User: The target is a putative hydrolase or acyltransferase of the alpha/beta superfamily, from Gammaproteobacteria: MLADHGRSQKPNPMKTKLYLIPGTLCNARLWTELAPYLSDYELEHLPIPSGAAPEHLVEHLASALPSHKSVLVGFSLGAYLAALLTVRYPEKVAALMLVSNSPCPLSAQEQVSRQYSLQLITEFGYKGISQKKAEALVDSAKLSPDALQYIVNIIRQMDAELGEDTLKAQLGVTSERRDLKDELLKLTLPLCFVYSEQDPLINTHWMQHFMQSSQKRHQPSSPVVFHAVAGSGHMLPLEQPALLSRYIKQWLGEI

The starting minibinder has 64 residues: MLTEEEIEEIVEKLEETYEDFVSNNPFDPEKNKEIFMEVLIEYFSDQFDEDDLLIIISRLFKLL

Where do they meet?

Model: The binder's first two helices and their connecting loop lie against a target helix running from A108 to F124, the loop after it, and helical residues including K132, K133 and R156. Residues numbered above 100 here are the target's; the rest are the binder's. All structures and effects on binding come from prediction, and none is measured.

User: The starting design is the parent until something beats it. In helix 1, D20 grazes Q119. In helix 2, E42 has a salt bridge with K133 and a backbone hydrogen bond to S130, while F44 rests on F124. Claim: D20E+E42I+F44L and the parent bind about equally. True or false?

Model: False; the variant is predicted to bind far worse. E20 still grazes Q119, I42 touches K133 but loses both polar links, and L44 leaves F124. Losing a charge pair and an aromatic contact could each hurt, but the replacements cannot be judged separately.

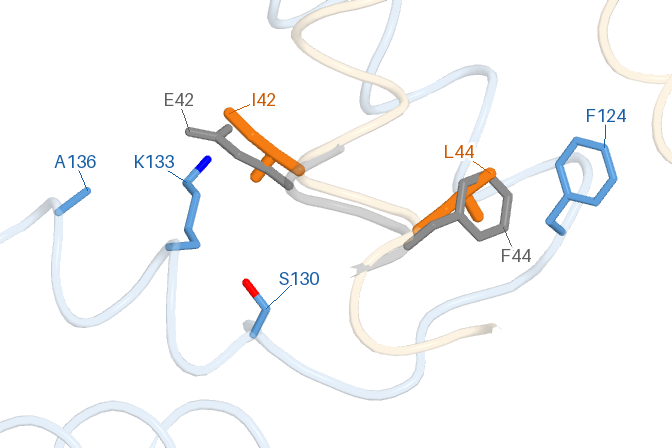
E42I and F44L near target F124, S130 and K133, with old side chains gray, new ones orange and target residues blue. Here and below, any dashes link polar atoms that lie close in one sampled model; some don't hold up in repeat predictions, and the text doesn't count them.

User: D46, in helix 2, touches S130, hydrogen-bonds to the Q131 backbone and pairs with R156. Is D46E a poorer binder than the parent?

Model: Yes, it is predicted to be poorer. E46 keeps those interactions, but the K13–E123 and I41–K132 contacts disappear, along with E42's bond to S130. The longer side chain may keep its partners only by nudging the binder elsewhere.

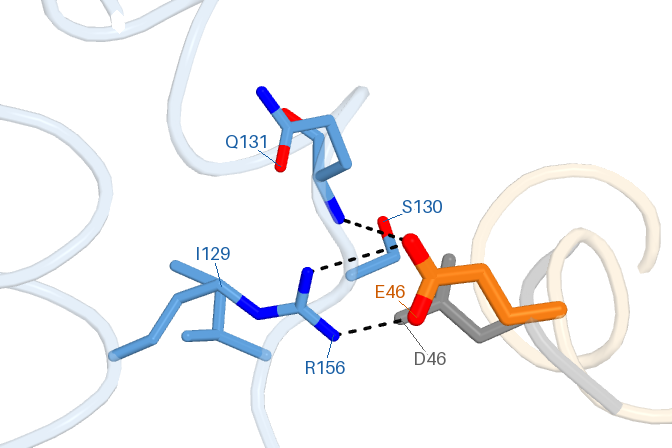
D46E with target S130, Q131 and R156.

User: L14, in helix 1, lies against F124. Weaker or stronger: the binder with L14F?

Model: Weaker, in the prediction. F14 only brushes F124, and S45 loses contact with K132. A rigid ring probably fits this space less well than leucine, even beside an aromatic partner.

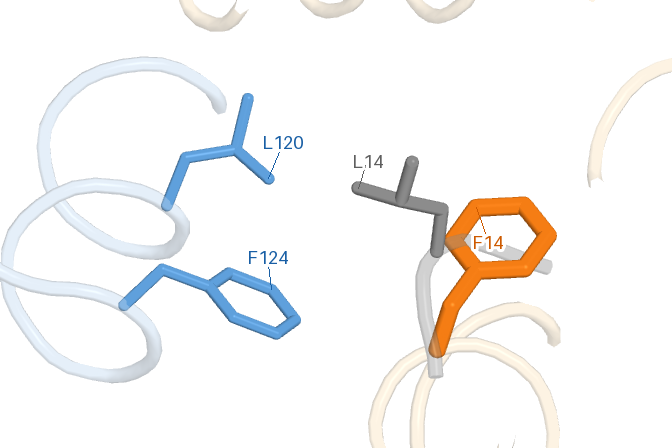
L14F beside target L120 and F124.

User: I35, in helix 2, nestles among Q109, V112, S113 and Y116. What happens to binding with I35E?

Model: It probably deteriorates sharply. E35 retains only V112 and Y116, while the F27–A108 and I41–K132 contacts and the K31–Q109 hydrogen bond vanish. Putting a charge against this largely nonpolar patch is likely costly.

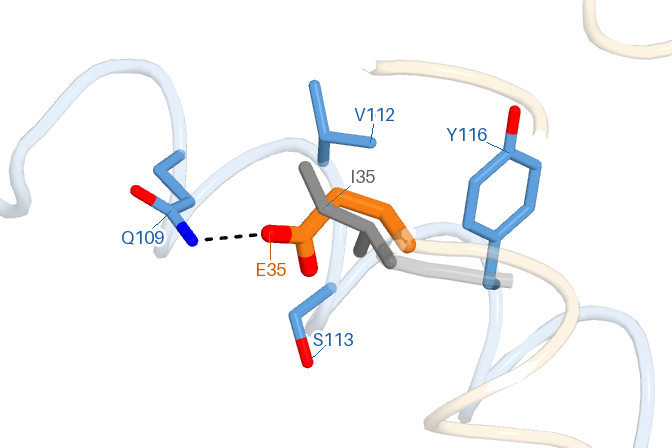
I35E among target Q109, V112, S113 and Y116.

User: T17, in helix 1, touches Q119. So if I introduce T17I, does binding go down?

Model: No, predicted binding goes up. I17 keeps Q119 and reaches E123, although Y18 loses Y116. The larger, nonpolar side chain plausibly covers the carbon stems of those polar residues better. T17I is carried forward in the new parent.

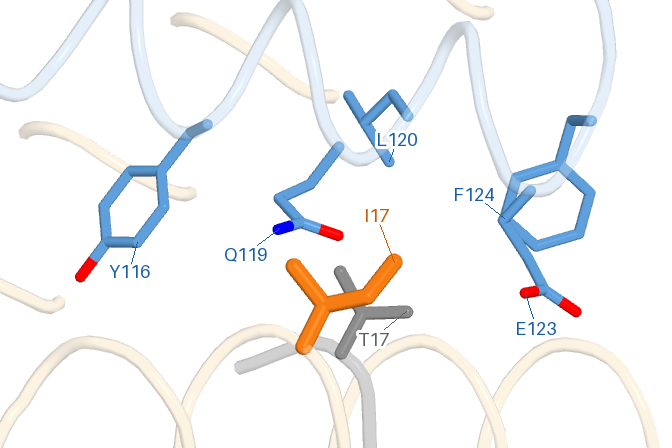
T17I near target Q119, L120, E123 and F124.

User: E38, in helix 2, just skims Q109. Will E38L let the binder engage the target more strongly?

Model: No, it is expected to engage less strongly. L38 finds no lasting partner on the target. The contacts explain little, though an exposed position may suit glutamate better than leucine.

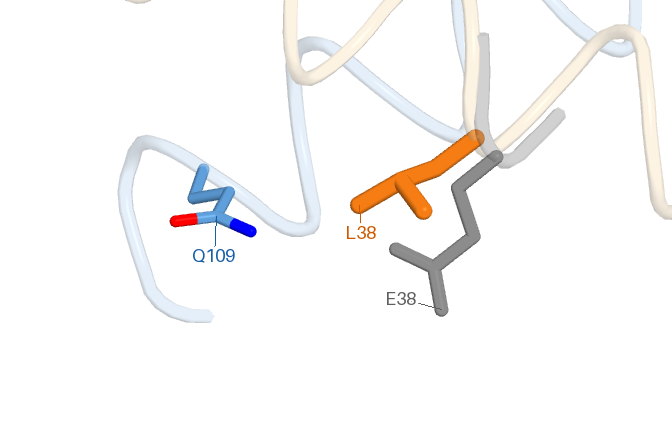
E38L with target Q109.

User: F21, in helix 1, covers Q115, Y116 and Q119 in this parent. Claim: F21V binds about as well. True or false?

Model: False; its predicted binding is much worse. V21 holds only Y116, and the binder shifts. K13 trades its E123 contact for a hydrogen bond to Q119, L14 moves from F124 to L120, I17 loses Q119, and D20 bonds to Y116. Short, beta-branched valine seems unable to hold the original arrangement.

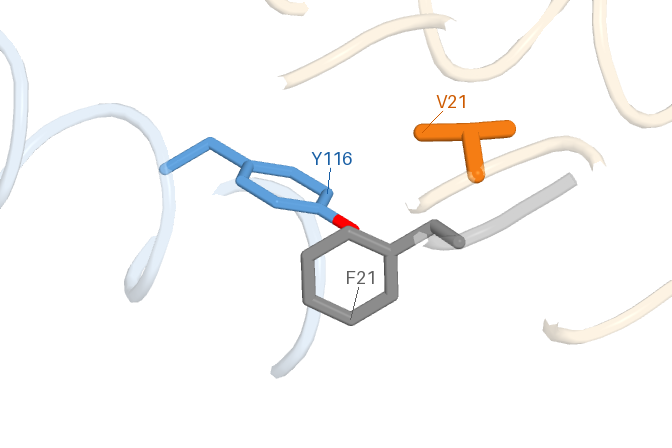
F21V beside target Y116, with the old binder laid onto the new pose.

User: Q47, in helix 2, leans on K127. Is Q47S a poorer binder?

Model: No, it is modelled as roughly equivalent, so the parent stays. S47 hardly reaches K127. D20 gains a hydrogen bond to Q119 and Y43 meets I121, while I17 loses Q119 and I35 loses V112 and Y116. Either these changes offset one another or they matter little.

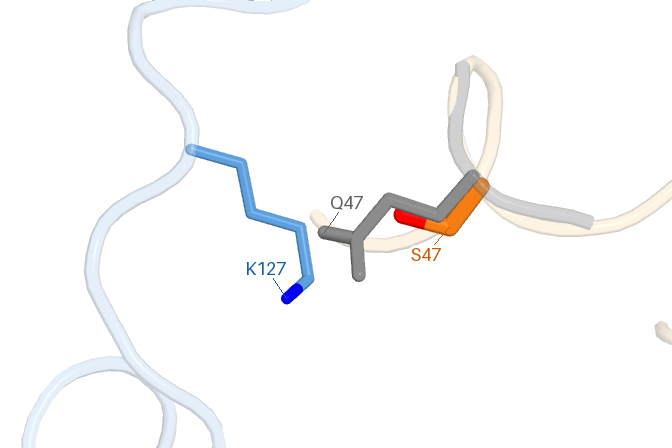
Q47S with target K127.

User: F21 spans Q115, Y116 and Q119. In helix 2, Y43 lies on L120 and F124 and hydrogen-bonds to the backbone of F124 and G125, while S45 touches K132. Weaker or stronger: F21A+Y43W+S45P?

Model: Weaker, as computed. A21 keeps only Y116, W43 moves to I121 and Y126 without the backbone bonds, and P45 meets S130. Y18 regains Y116, but I41 loses K132. Lost bulk, the missing tyrosine hydroxyl and proline in a helix are all possible causes.

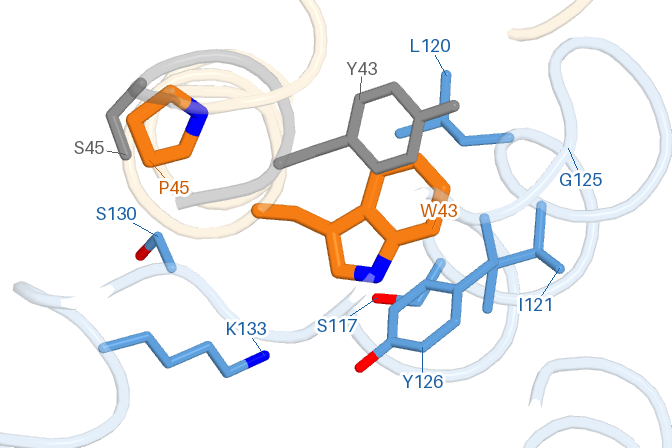
Y43W and S45P near target L120, I121, Y126 and S130.

User: D20 has no consistent partner in the parent, F21 covers Q115, Y116 and Q119, and the loop residue F27 sits against A108, Q109 and V112. What happens to binding with D20R+F21L+F27L?

Model: It probably improves. R20 hydrogen-bonds to Q119, and both leucines keep the contacts of the rings they replace. Y18 regains Y116, while K31 loses its bond to Q109. Arginine's reach may help, and leucine appears large enough at both sites, but no single replacement can take the credit. All three join T17I in the new parent.

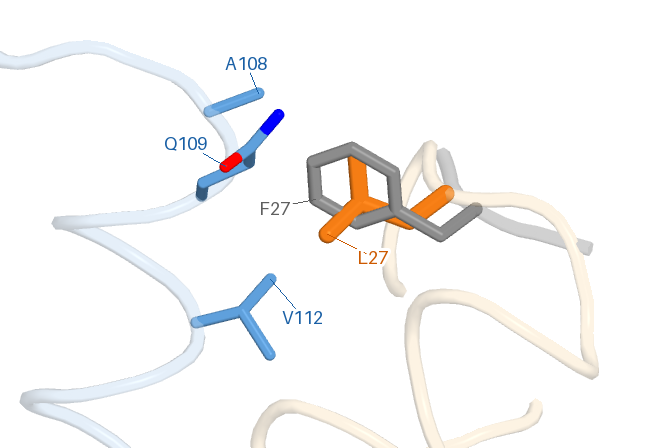
F27L against target A108, Q109 and V112.

User: Q47 still rests against K127. So if I introduce Q47E, does binding go down?

Model: No, predicted binding holds steady, and the parent is unchanged. E47 keeps the contact and adds a salt bridge with K127, which Y43 now touches too. An exposed charge pair may gain little over contact with water. Together with the serine result, this suggests a tolerant position.

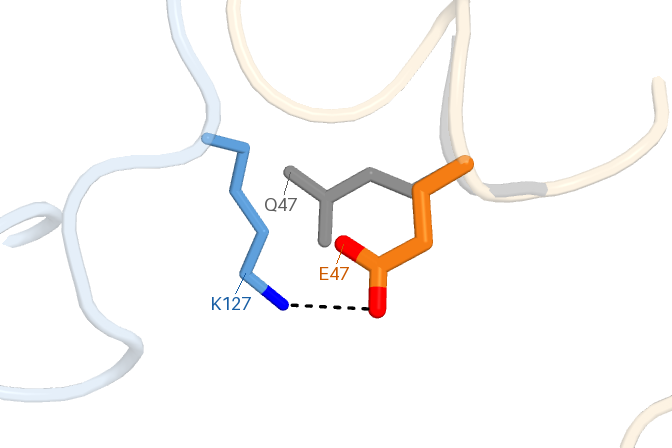
Q47E beside target K127.

User: E42 links to S130 and K133, Y43 covers L120 and F124 while bonding to the target backbone, and S45 touches K132. Will E42Y+Y43T+S45T engage the target more strongly?

Model: No, less strongly, according to the prediction. Y42 keeps the S130 bond and spreads over K132, K133 and A136, without the salt bridge. T43 scarcely reaches L120 and makes no backbone bonds, and T45 only skims S130 and K132. F36 gains L120, while Y18 loses Y116. Losing Y43 is a plausible cause, though it is not isolated.

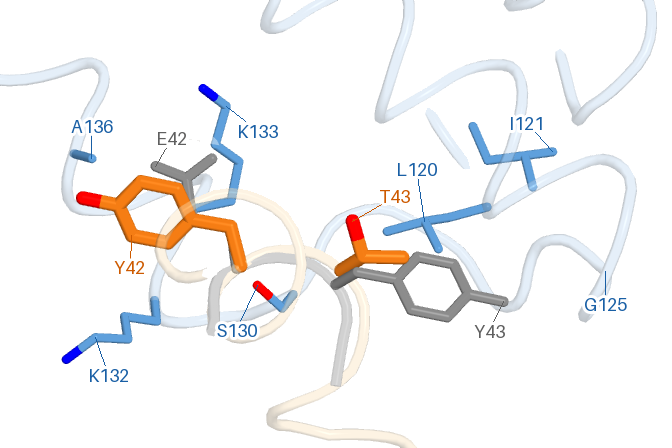
E42Y and Y43T near target L120, G125, S130, K132, K133 and A136.

User: E42 has its salt bridge with K133 and its backbone bond to S130. Claim: E42D and the parent bind about equally. True or false?

Model: True, about equally in the model, so the parent stands. D42 keeps the S130 bond and touches K133, but the salt bridge is gone. That bridge therefore looks dispensable, at least while a negative charge remains nearby.

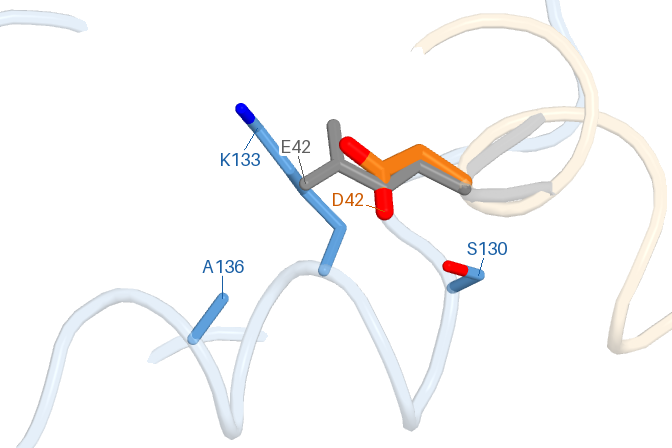
E42D with target S130, K133 and A136.

User: In helix 2, F36 meets Y116, V39 sits against S113, Y116 and S117, and F44 rests on F124. Is F36Y+V39A+F44L a poorer binder?

Model: Yes, it is predicted to be far poorer. Y36 keeps Y116, A39 only brushes its old partners and L120, and L44 again leaves F124. L27 loses A108 and Q109, and I41 loses K132. Y43 gains I121 and D46 bonds to S130, apparently without compensating. Both designs carrying F44L fare much worse, which casts suspicion on it without isolating it.

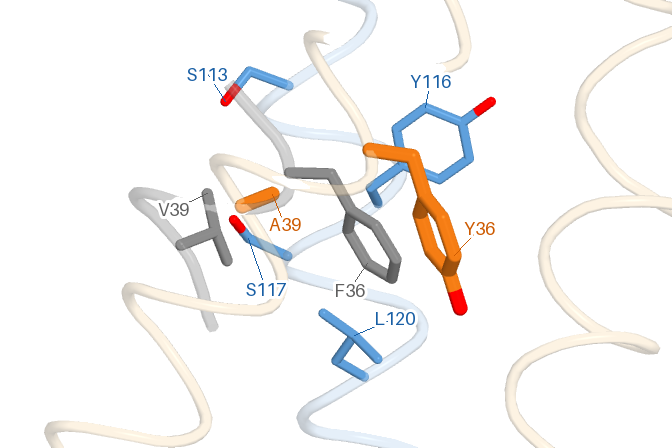
V39A and F36Y near target S113, Y116, S117 and L120.

User: F36 touches Y116, V39 touches S113, Y116 and S117, and I55, in helix 3, has no regular target contact. Weaker or stronger: F36M+V39A+I55E?

Model: Neither; predicted binding is about level, and the parent is kept. M36 holds Y116, A39 lightly touches Y116, S117 and L120, and E55 stays off the target. I17 and N32 pick up Y116 as Y18 loses it, and Y43 meets I121. Since V39A is tolerated here, the previous drop more likely involves F44L or F36Y, although compensation is possible.

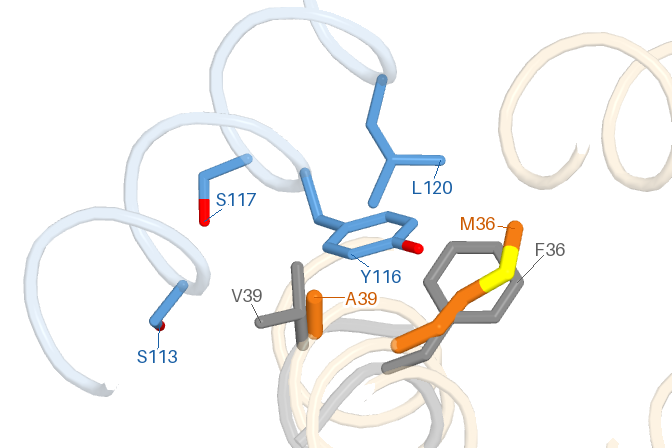
V39A and F36M near target S113, Y116, S117 and L120.

User: L27 covers A108, Q109 and V112, I35 lies among Q109, V112, S113 and Y116, and S45 touches K132. What happens to binding with L27H+I35T+S45P?

Model: It probably deteriorates greatly. H27 and P45 make no lasting target contact. T35 hydrogen-bonds to Q109 and touches S113, but gives up V112 and Y116. F44 gains L120, while the N32–Y116 and E42–S130 bonds and the I41–K132 contact go. Stripping nonpolar cover from around V112 would fit the I35E result, though proline may also disturb helix 2.

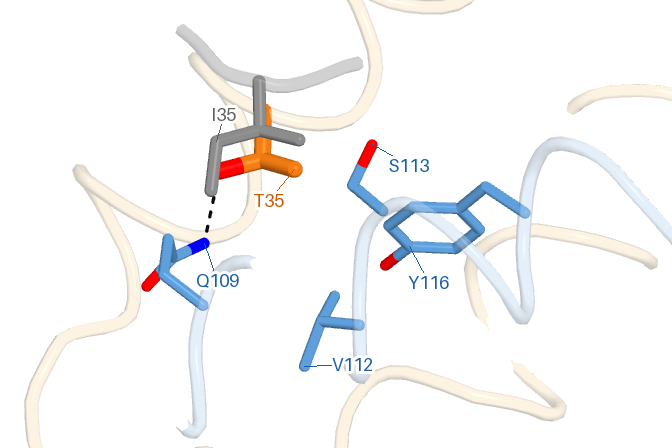
I35T among target Q109, V112, S113 and Y116.

User: Which design comes out best overall?

Model: The one carrying T17I+D20R+F21L+F27L. It is predicted to bind better than the starting design, with a confidently modelled interface.

Its sequence is: MLTEEEIEEIVEKLEEIYERLVSNNPLDPEKNKEIFMEVLIEYFSDQFDEDDLLIIISRLFKLL

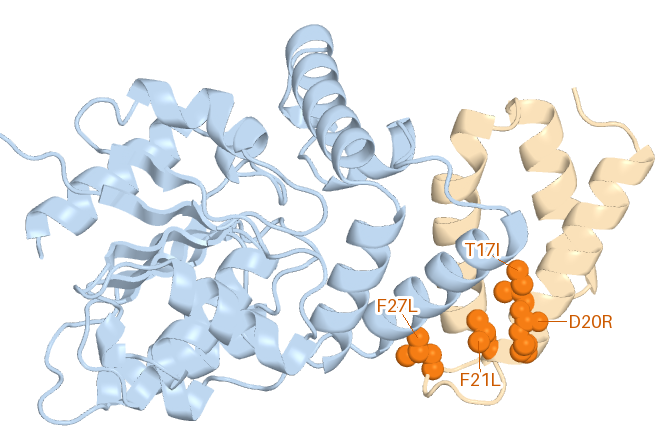
The final complex, with the target pale blue, the binder pale orange and side chains that differ from the start as orange spheres.

User: So what does this target want from a binder?

Model: The predictions favor nonpolar cover along the target helix: I35 and L27 around V112, L21 across Q115, Y116 and Q119, I17 at Q119 and E123, and L14 against F124. R20 offers Q119 a hydrogen bond, though its own contribution is unknown.

Toward the target loop, they favor short, acidic D46 for Q131 and R156. Y43, with its backbone hydrogen bonds, and aromatic F44 also look worth keeping, although both are changed only in combinations. Position 42 accepts either acidic residue, and 47 accepts glutamine, serine or glutamate.

They disfavor glutamate at 35 or 46, valine at 21, phenylalanine at 14 and leucine at 38. Polar replacements at 27 and 35 together, and proline at 45, are suspect. Close fit along the helix appears to count for more than an extra salt bridge at the edge.